# A minibinder for a putative gamma-glutamylcyclotransferase

The binder covers a patch of helices and neighbouring loops on a putative gamma-glutamylcyclotransferase from Actinomycetes. Alanines and tyrosines share this surface with charged side chains.

Target sequence: MDRLSERRQPLFVYGTLLFPQILRALLGRVPDSAPAAAPGWRAAPLAAHPYPALVPASGTASGRLLSELTEAECRVIDTYEGDGYDVRRLSLVGGEEGWGFVADGPVDAAPGDWDPDAFAAEHLDAYVEACTALRARLLPSPPA

Starting minibinder, 63 residues: MSFYLLAEILIEAILSFLREAAANGGRMSPEDRRKLLALIALLIYVIYQEIQYRRRHRRRRHR

Here is the predicted structure of the unmutated complex.
């Protein structure tokens, strides 16, 4: 059911989950992270959305690896990302592997790379409020 | 995040700020005003993008 799980970690993030403010609003904490990069991928701007999509490309997508996510946190992130993405195993620079949300089909990808600074300037405050509200609706599930 | 869930949460947050301002004689702190404007801007952006997506989807169906 859930695409992300404790067994599908660490999580490679390249878009809105790069921001500690969003992670704190969504999860109640900021998970440990380390810099990472995924060859053969691009964090593409989407013409129709403030968030990016990870799409196949000749370059390398920069991001971070999040570790030690709980099952409850994985479920929150899975809901946040929505059903337009699949979780896939990614080969990372340095020989590491991670799991990332990848576009589930064709997207209106714009040229170039998604600009996190532009997102922060224009949308981060609203996203923090939206993620706070989302977390409140998705009460943590008891451990199984 | 689905369009409906995101739009619903944004609308609820906007209404909460507006209700608080109405209770305070129409006054709002500069920080709360900034947050409200950011919520409205994002909601407009999300609605506009959904309309454009539906137009493109509808056109592709016919062609």

All structures and binding changes here come from computation rather than experiment. Each design makes substitutions in the parent sequence, the best binder so far.

## Design 1

Problem: What does Ile9→Val, in helix 1, do?

Solution: Predicted binding is about unchanged, and the parent sequence stays. The shorter valine keeps target Ala130 and Leu134 but loses Ala133, suggesting that this last contact matters little.

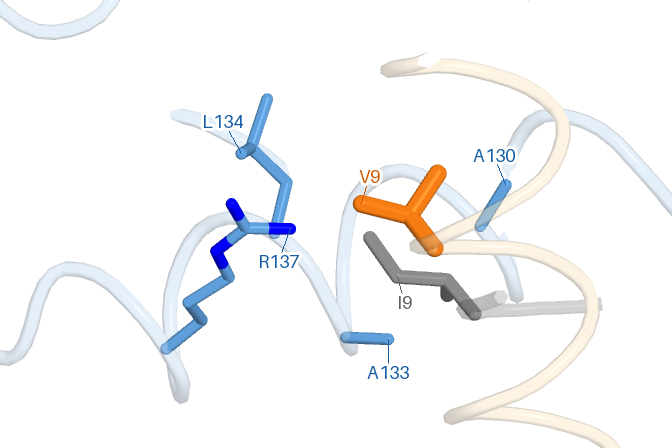
Ile9→Val, with the old side chain gray, the new one orange, and target Ala130, Ala133, Leu134 and Arg137 blue. Each close-up shows one of several predicted models, with close polar atoms joined by dashes; the text counts only contacts that most of the models share.

## Design 2

Problem: How does Leu42→Phe, in helix 2, fare?

Solution: The modelled interaction gets much stronger, and Phe42 is carried forward. It keeps leucine's contacts with target Ala126 and Tyr127 and adds Pro50 and His123, so the broad ring probably helps by bridging helix and loop. Elsewhere, binder Phe3 and Leu6 engage target Tyr51, and binder Leu10 meets target Ala130.

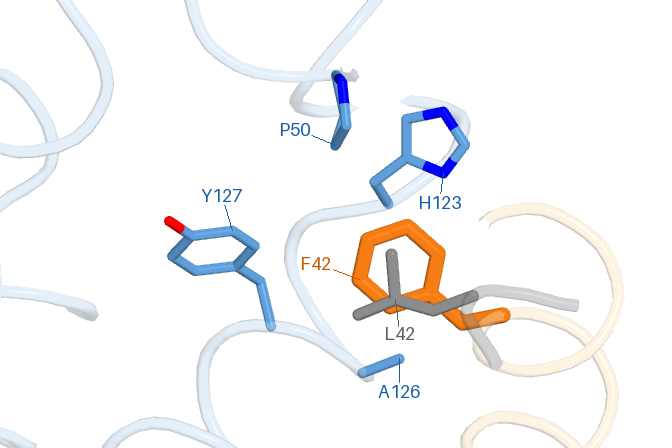
Leu42→Phe beside target Pro50, His123, Ala126 and Tyr127.

## Design 3

Problem: What follows from Arg34→Lys/Lys35→Leu in helix 2?

Solution: The pair comes out far behind in the prediction, with no reliable placement. Binder Arg34 and Lys35 normally form salt bridges with target Asp125 and Glu129, respectively. Losing the charge at 35 is a plausible cause, though neither substitution is isolated.

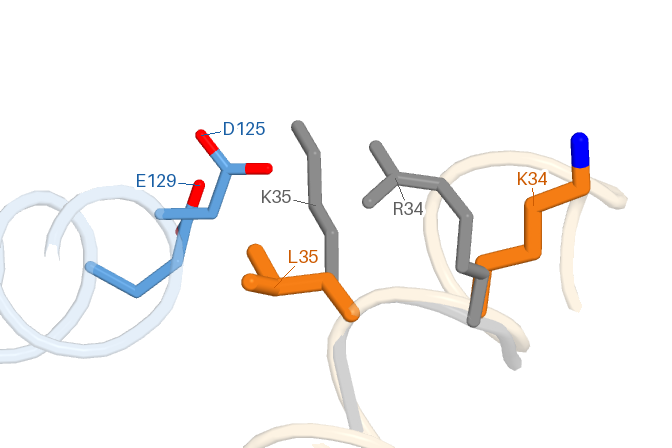
Arg34→Lys/Lys35→Leu, overlaid on the parent pose, near target Asp125 and Glu129.

## Design 4

Problem: What is the effect of Tyr45→Asn/Arg56→Ile in helix 2?

Solution: It is predicted to diminish binding greatly, leaving the pose uncertain. In the parent, Tyr45 rests against target His123, while binder Arg56 only grazes target Ala47. The aromatic ring may therefore be the greater loss.

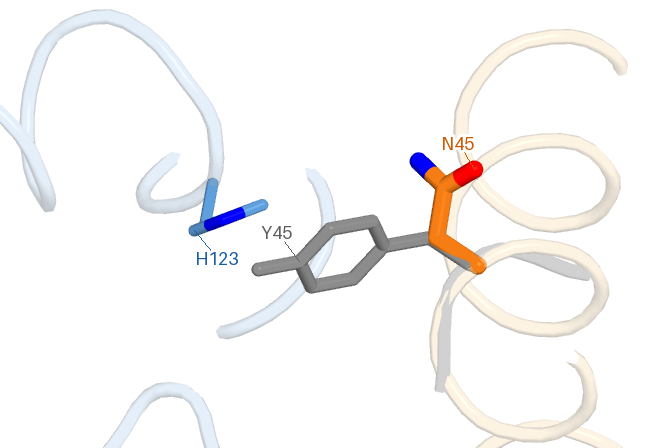
Tyr45→Asn, overlaid on the parent pose, near target His123.

## Design 5

Problem: How does Ser16→Arg/Leu39→Val, spanning both helices, compare?

Solution: It comes out ahead in the prediction and becomes the parent sequence. Arg16 reaches target Ala133, whereas serine has no lasting partner. Val39 keeps leucine's contacts with target Ala126 and Glu129, and binder Ala13 now meets Glu129 too. Longer reach at 16, a closer fit at 39, or both could be responsible.

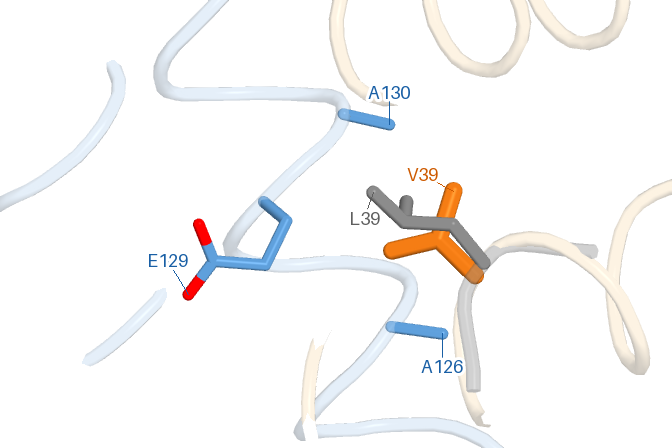
Leu39→Val beside target Ala126, Glu129 and Ala130.

## Design 6

Problem: What happens with Leu5→Glu/Leu10→Arg in helix 1?

Solution: The modelled interaction gets much weaker, and the pose changes. The leucines lie against target Tyr80 and Ala130, respectively. Glu5 finds no stable partner, while Arg10 hydrogen-bonds to the backbone of target Gly94 and pairs with Glu96. Charges seem ill suited to the original nonpolar face.

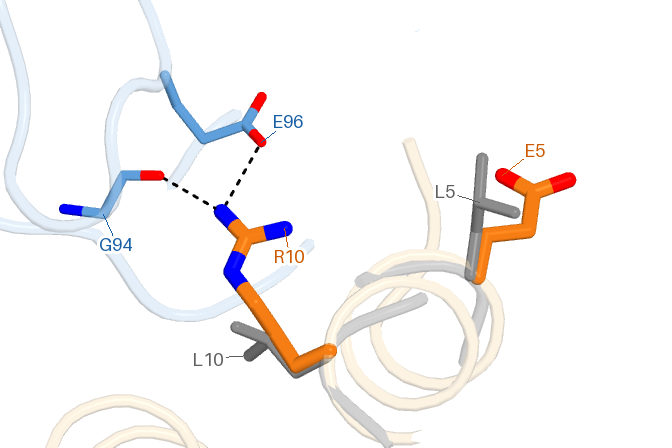
Leu5→Glu/Leu10→Arg, with the old binder overlaid on the new pose, and target Gly94 and Glu96.

## Design 7

Problem: What does Phe3→Val/Ile9→Met, in helix 1, do?

Solution: It is predicted to boost binding, and both substitutions are kept. Met9 retains target Ala130 and Leu134 and adds Tyr80 and Cys131, plausibly because its flexible chain reaches farther. Val3 preserves a backbone hydrogen bond to target Tyr51 and gains His49, so either change could contribute.

Binder Met1 loses its hydrogen bond to target Tyr51, but binder Glu12 gains packing against target Arg137, and binder Tyr53 engages target Ala47 and Asp108.

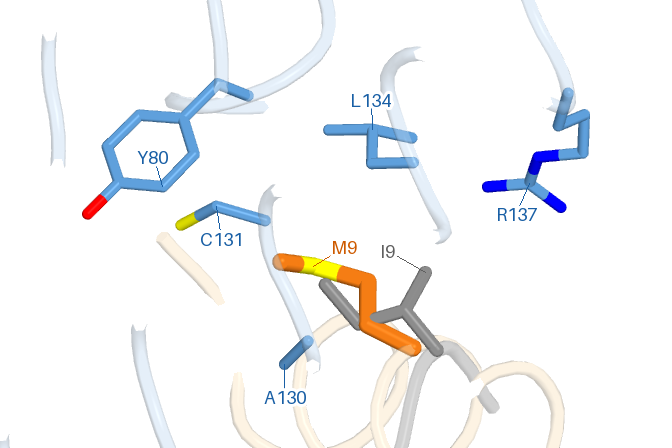
Ile9→Met beside target Tyr80, Ala130, Cys131 and Leu134.

## Design 8

Problem: How does Leu6→Phe, in helix 1, fare?

Solution: It falls far behind in the prediction. Leucine nestles among target Pro50, Tyr51 and Tyr127, whereas phenylalanine touches Tyr127 and Ala130 and abandons the loop. Binder Met1 and Val3 also lose contacts, suggesting that the ring is too bulky here.

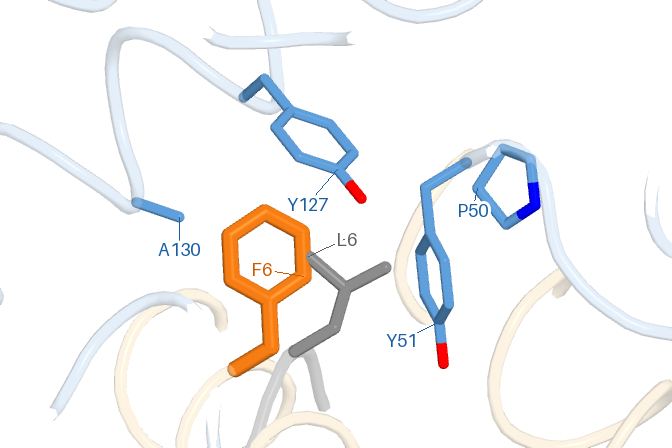
Leu6→Phe beside target Pro50, Tyr51, Tyr127 and Ala130.

## Design 9

Problem: What follows from Met1→Phe/Leu6→Ile, in the N-terminal loop and helix 1?

Solution: Predicted binding drops sharply, and no dependable pose emerges. The parent's Met1 lies against target Tyr51 and Tyr80, with its backbone bonded to Glu81. A rigid ring here, or altered branching at position 6, may spoil their shared packing around target Tyr51.

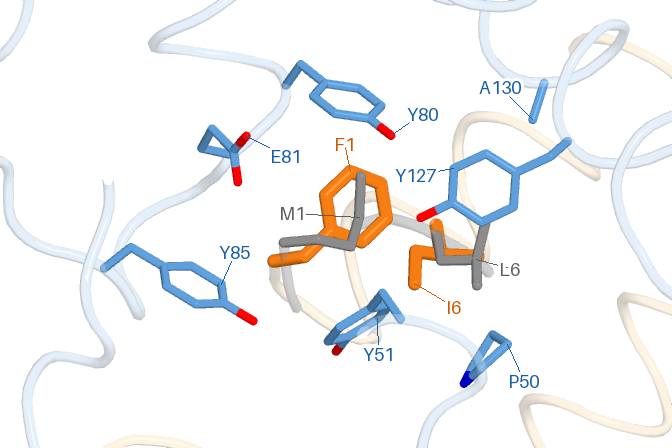
Met1→Phe/Leu6→Ile near target Pro50, Tyr51, Tyr80, Glu81 and Tyr127.

## Design 10

Problem: What is the effect of Leu5→Phe in helix 1?

Solution: The modelled interaction gets weaker. Position 5 trades target Tyr80 for Thr79 and Leu134, while binder Met9 loses target Tyr80 and Cys131. The larger side chain apparently disturbs its neighbour's fit.

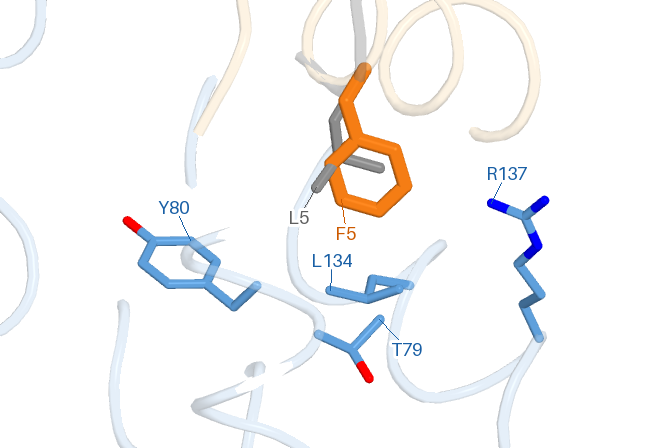
Leu5→Phe beside target Thr79, Tyr80 and Leu134.

## Design 11

Problem: How does Glu12→Trp/Val39→Phe, spanning both helices, compare?

Solution: It comes out far behind in the prediction and cannot be placed reliably. Tryptophan forfeits Glu12's salt bridge with target Arg137, and phenylalanine may crowd target Ala126 and Glu129, where valine fits. Either could explain the loss.

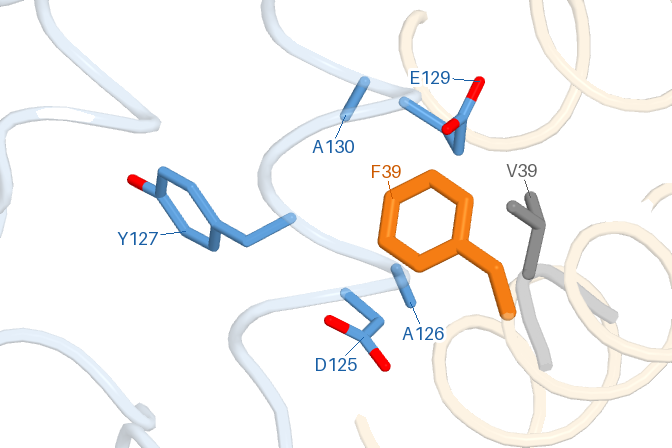
Val39→Phe, overlaid on the parent pose, near target Ala126, Glu129 and Ala130.

## Design 12

Problem: What happens with Ala22→Arg/Val39→Thr, one in each helix?

Solution: The pair is predicted to diminish binding greatly, with no convincing pose. Threonine resembles valine in shape but brings a hydroxyl to the packing against target Ala126 and Glu129, where burial may be costly. Binder Ala22 has no persistent target contact, though arginine there could act indirectly.

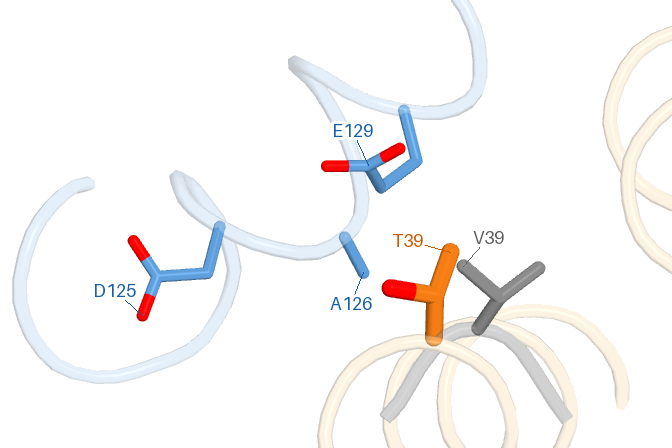
Val39→Thr, overlaid on the parent pose, near target Asp125, Ala126 and Glu129.

## Design 13

Problem: What does Leu5→Phe/Glu8→Asp, in helix 1, do?

Solution: The modelled interaction weakens. Asp8 preserves the salt bridge to target Arg137, and Phe5 keeps target Tyr80 while adding Thr79 and Leu134. However, binder Glu12 and Glu50 lose contacts. Since Phe5 alone also falls behind, the shorter acid need not be the cause.

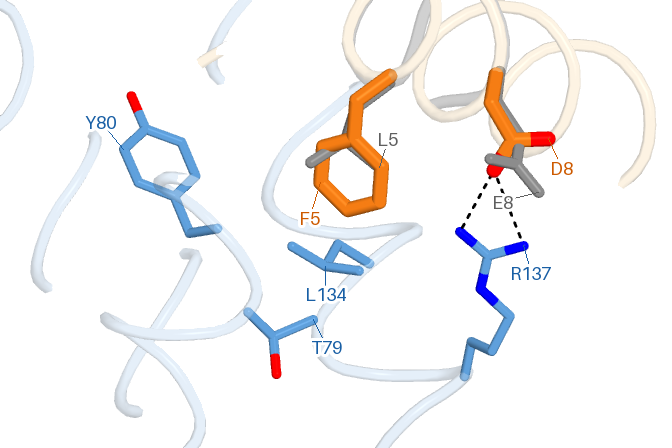
Leu5→Phe/Glu8→Asp beside target Thr79, Tyr80, Leu134 and Arg137.

## Design 14

Problem: How does Leu10→Glu, in helix 1, fare?

Solution: Predicted binding is much weaker, and the pose is unresolved. Leucine covers target Ala130, whose methyl group offers a carboxylate nothing to pair with. Burying a charge there is probably expensive.

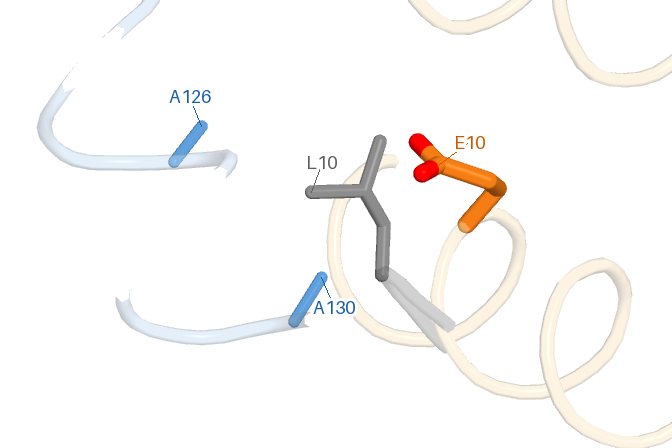
Leu10→Glu, overlaid on the parent pose, near target Ala126 and Ala130.

## Design 15

Problem: What follows from Ala13→Phe/Phe42→Thr, one in each helix?

Solution: The design comes out behind in the prediction. Position 13 still touches target Glu129. Thr42 keeps target Ala126 and hydrogen-bonds to His123 but loses Pro50 and Tyr127, while contacts shift at binder Met1 and Met9. Given Design 2, the missing ring at 42 is the likelier cause.

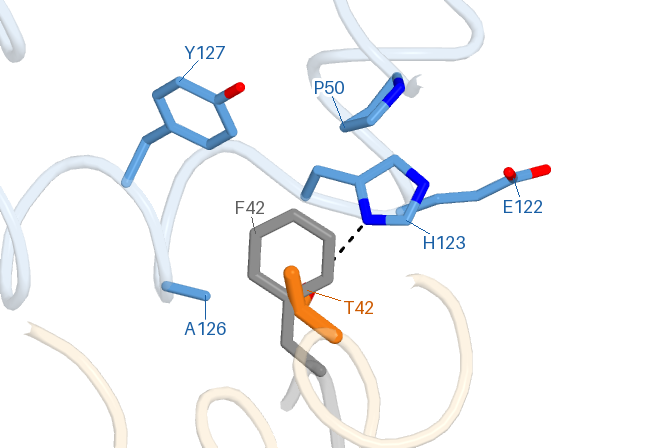
Phe42→Thr beside target Pro50, His123, Ala126 and Tyr127.

## Design 16

Problem: What is the effect of Lys35→Arg in helix 2?

Solution: The prediction is roughly level, so Lys35 stays. Arginine loses the packing against target Glu129 but keeps the salt bridge, suggesting that charge matters more than shape here.

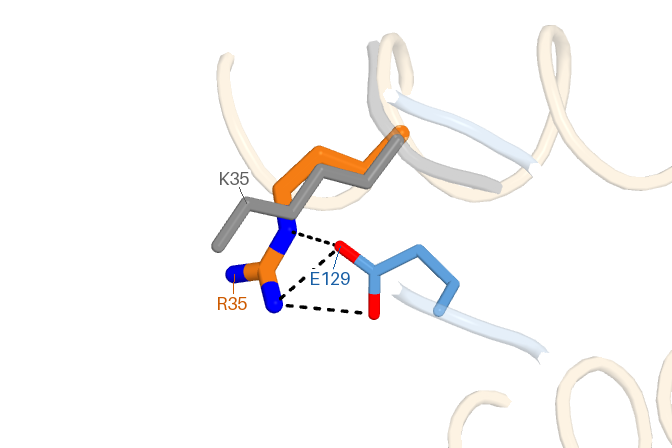
Lys35→Arg beside target Glu129.

## Design 17

Problem: How does Leu6→Phe/Glu50→Tyr, spanning both helices, compare?

Solution: The modelled interaction gets far weaker. Phe6 again gives up target Pro50 and Tyr51 for Ala130, and binder Tyr50 offers no replacement for glutamate's hydrogen bond to target His49. Design 8 suggests that Phe6 is enough to explain the drop.

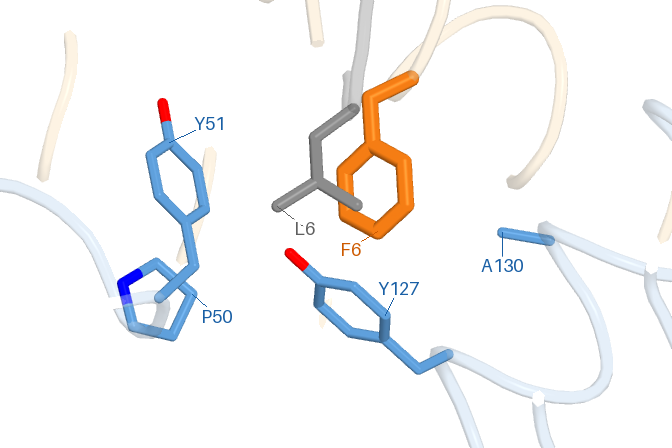
Leu6→Phe near target Pro50, Tyr51, Tyr127 and Ala130.

## What the predictions favor

The best overall is Design 7, far ahead of the start in predicted binding and with a confidently modelled interface. It carries Phe3→Val/Ile9→Met/Ser16→Arg/Leu39→Val/Leu42→Phe.

Final sequence: MSVYLLAEMLIEAILRFLREAAANGGRMSPEDRRKLLAVIAFLIYVIYQEIQYRRRHRRRRHR

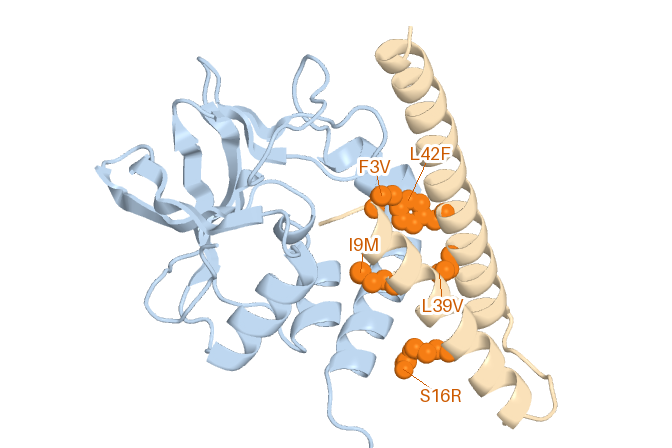
The final complex, with the target pale blue, the binder pale orange and side chains that differ from the start as orange spheres.

The predictions favor a nonpolar core with carefully sized side chains. Single substitutions support an aromatic ring at binder position 42, spanning target Pro50 and the His123–Tyr127 stretch, and leucines at binder positions 5, 6 and 10. Flexible Met9, compact Val3 and Val39, and long Arg16 are supported only through paired changes.

Around this core, the favored binder matches charges, with acids at 8 and 12 facing target Arg137, and lysine or arginine at 35 facing target Glu129. Binder Met1 and Tyr45 also seem worth keeping.

The clearest things to avoid are phenylalanine at 5 or 6 and a negative charge at 10. Paired substitutions also caution against aromatic or polar side chains at 39 and against removing the salt bridges.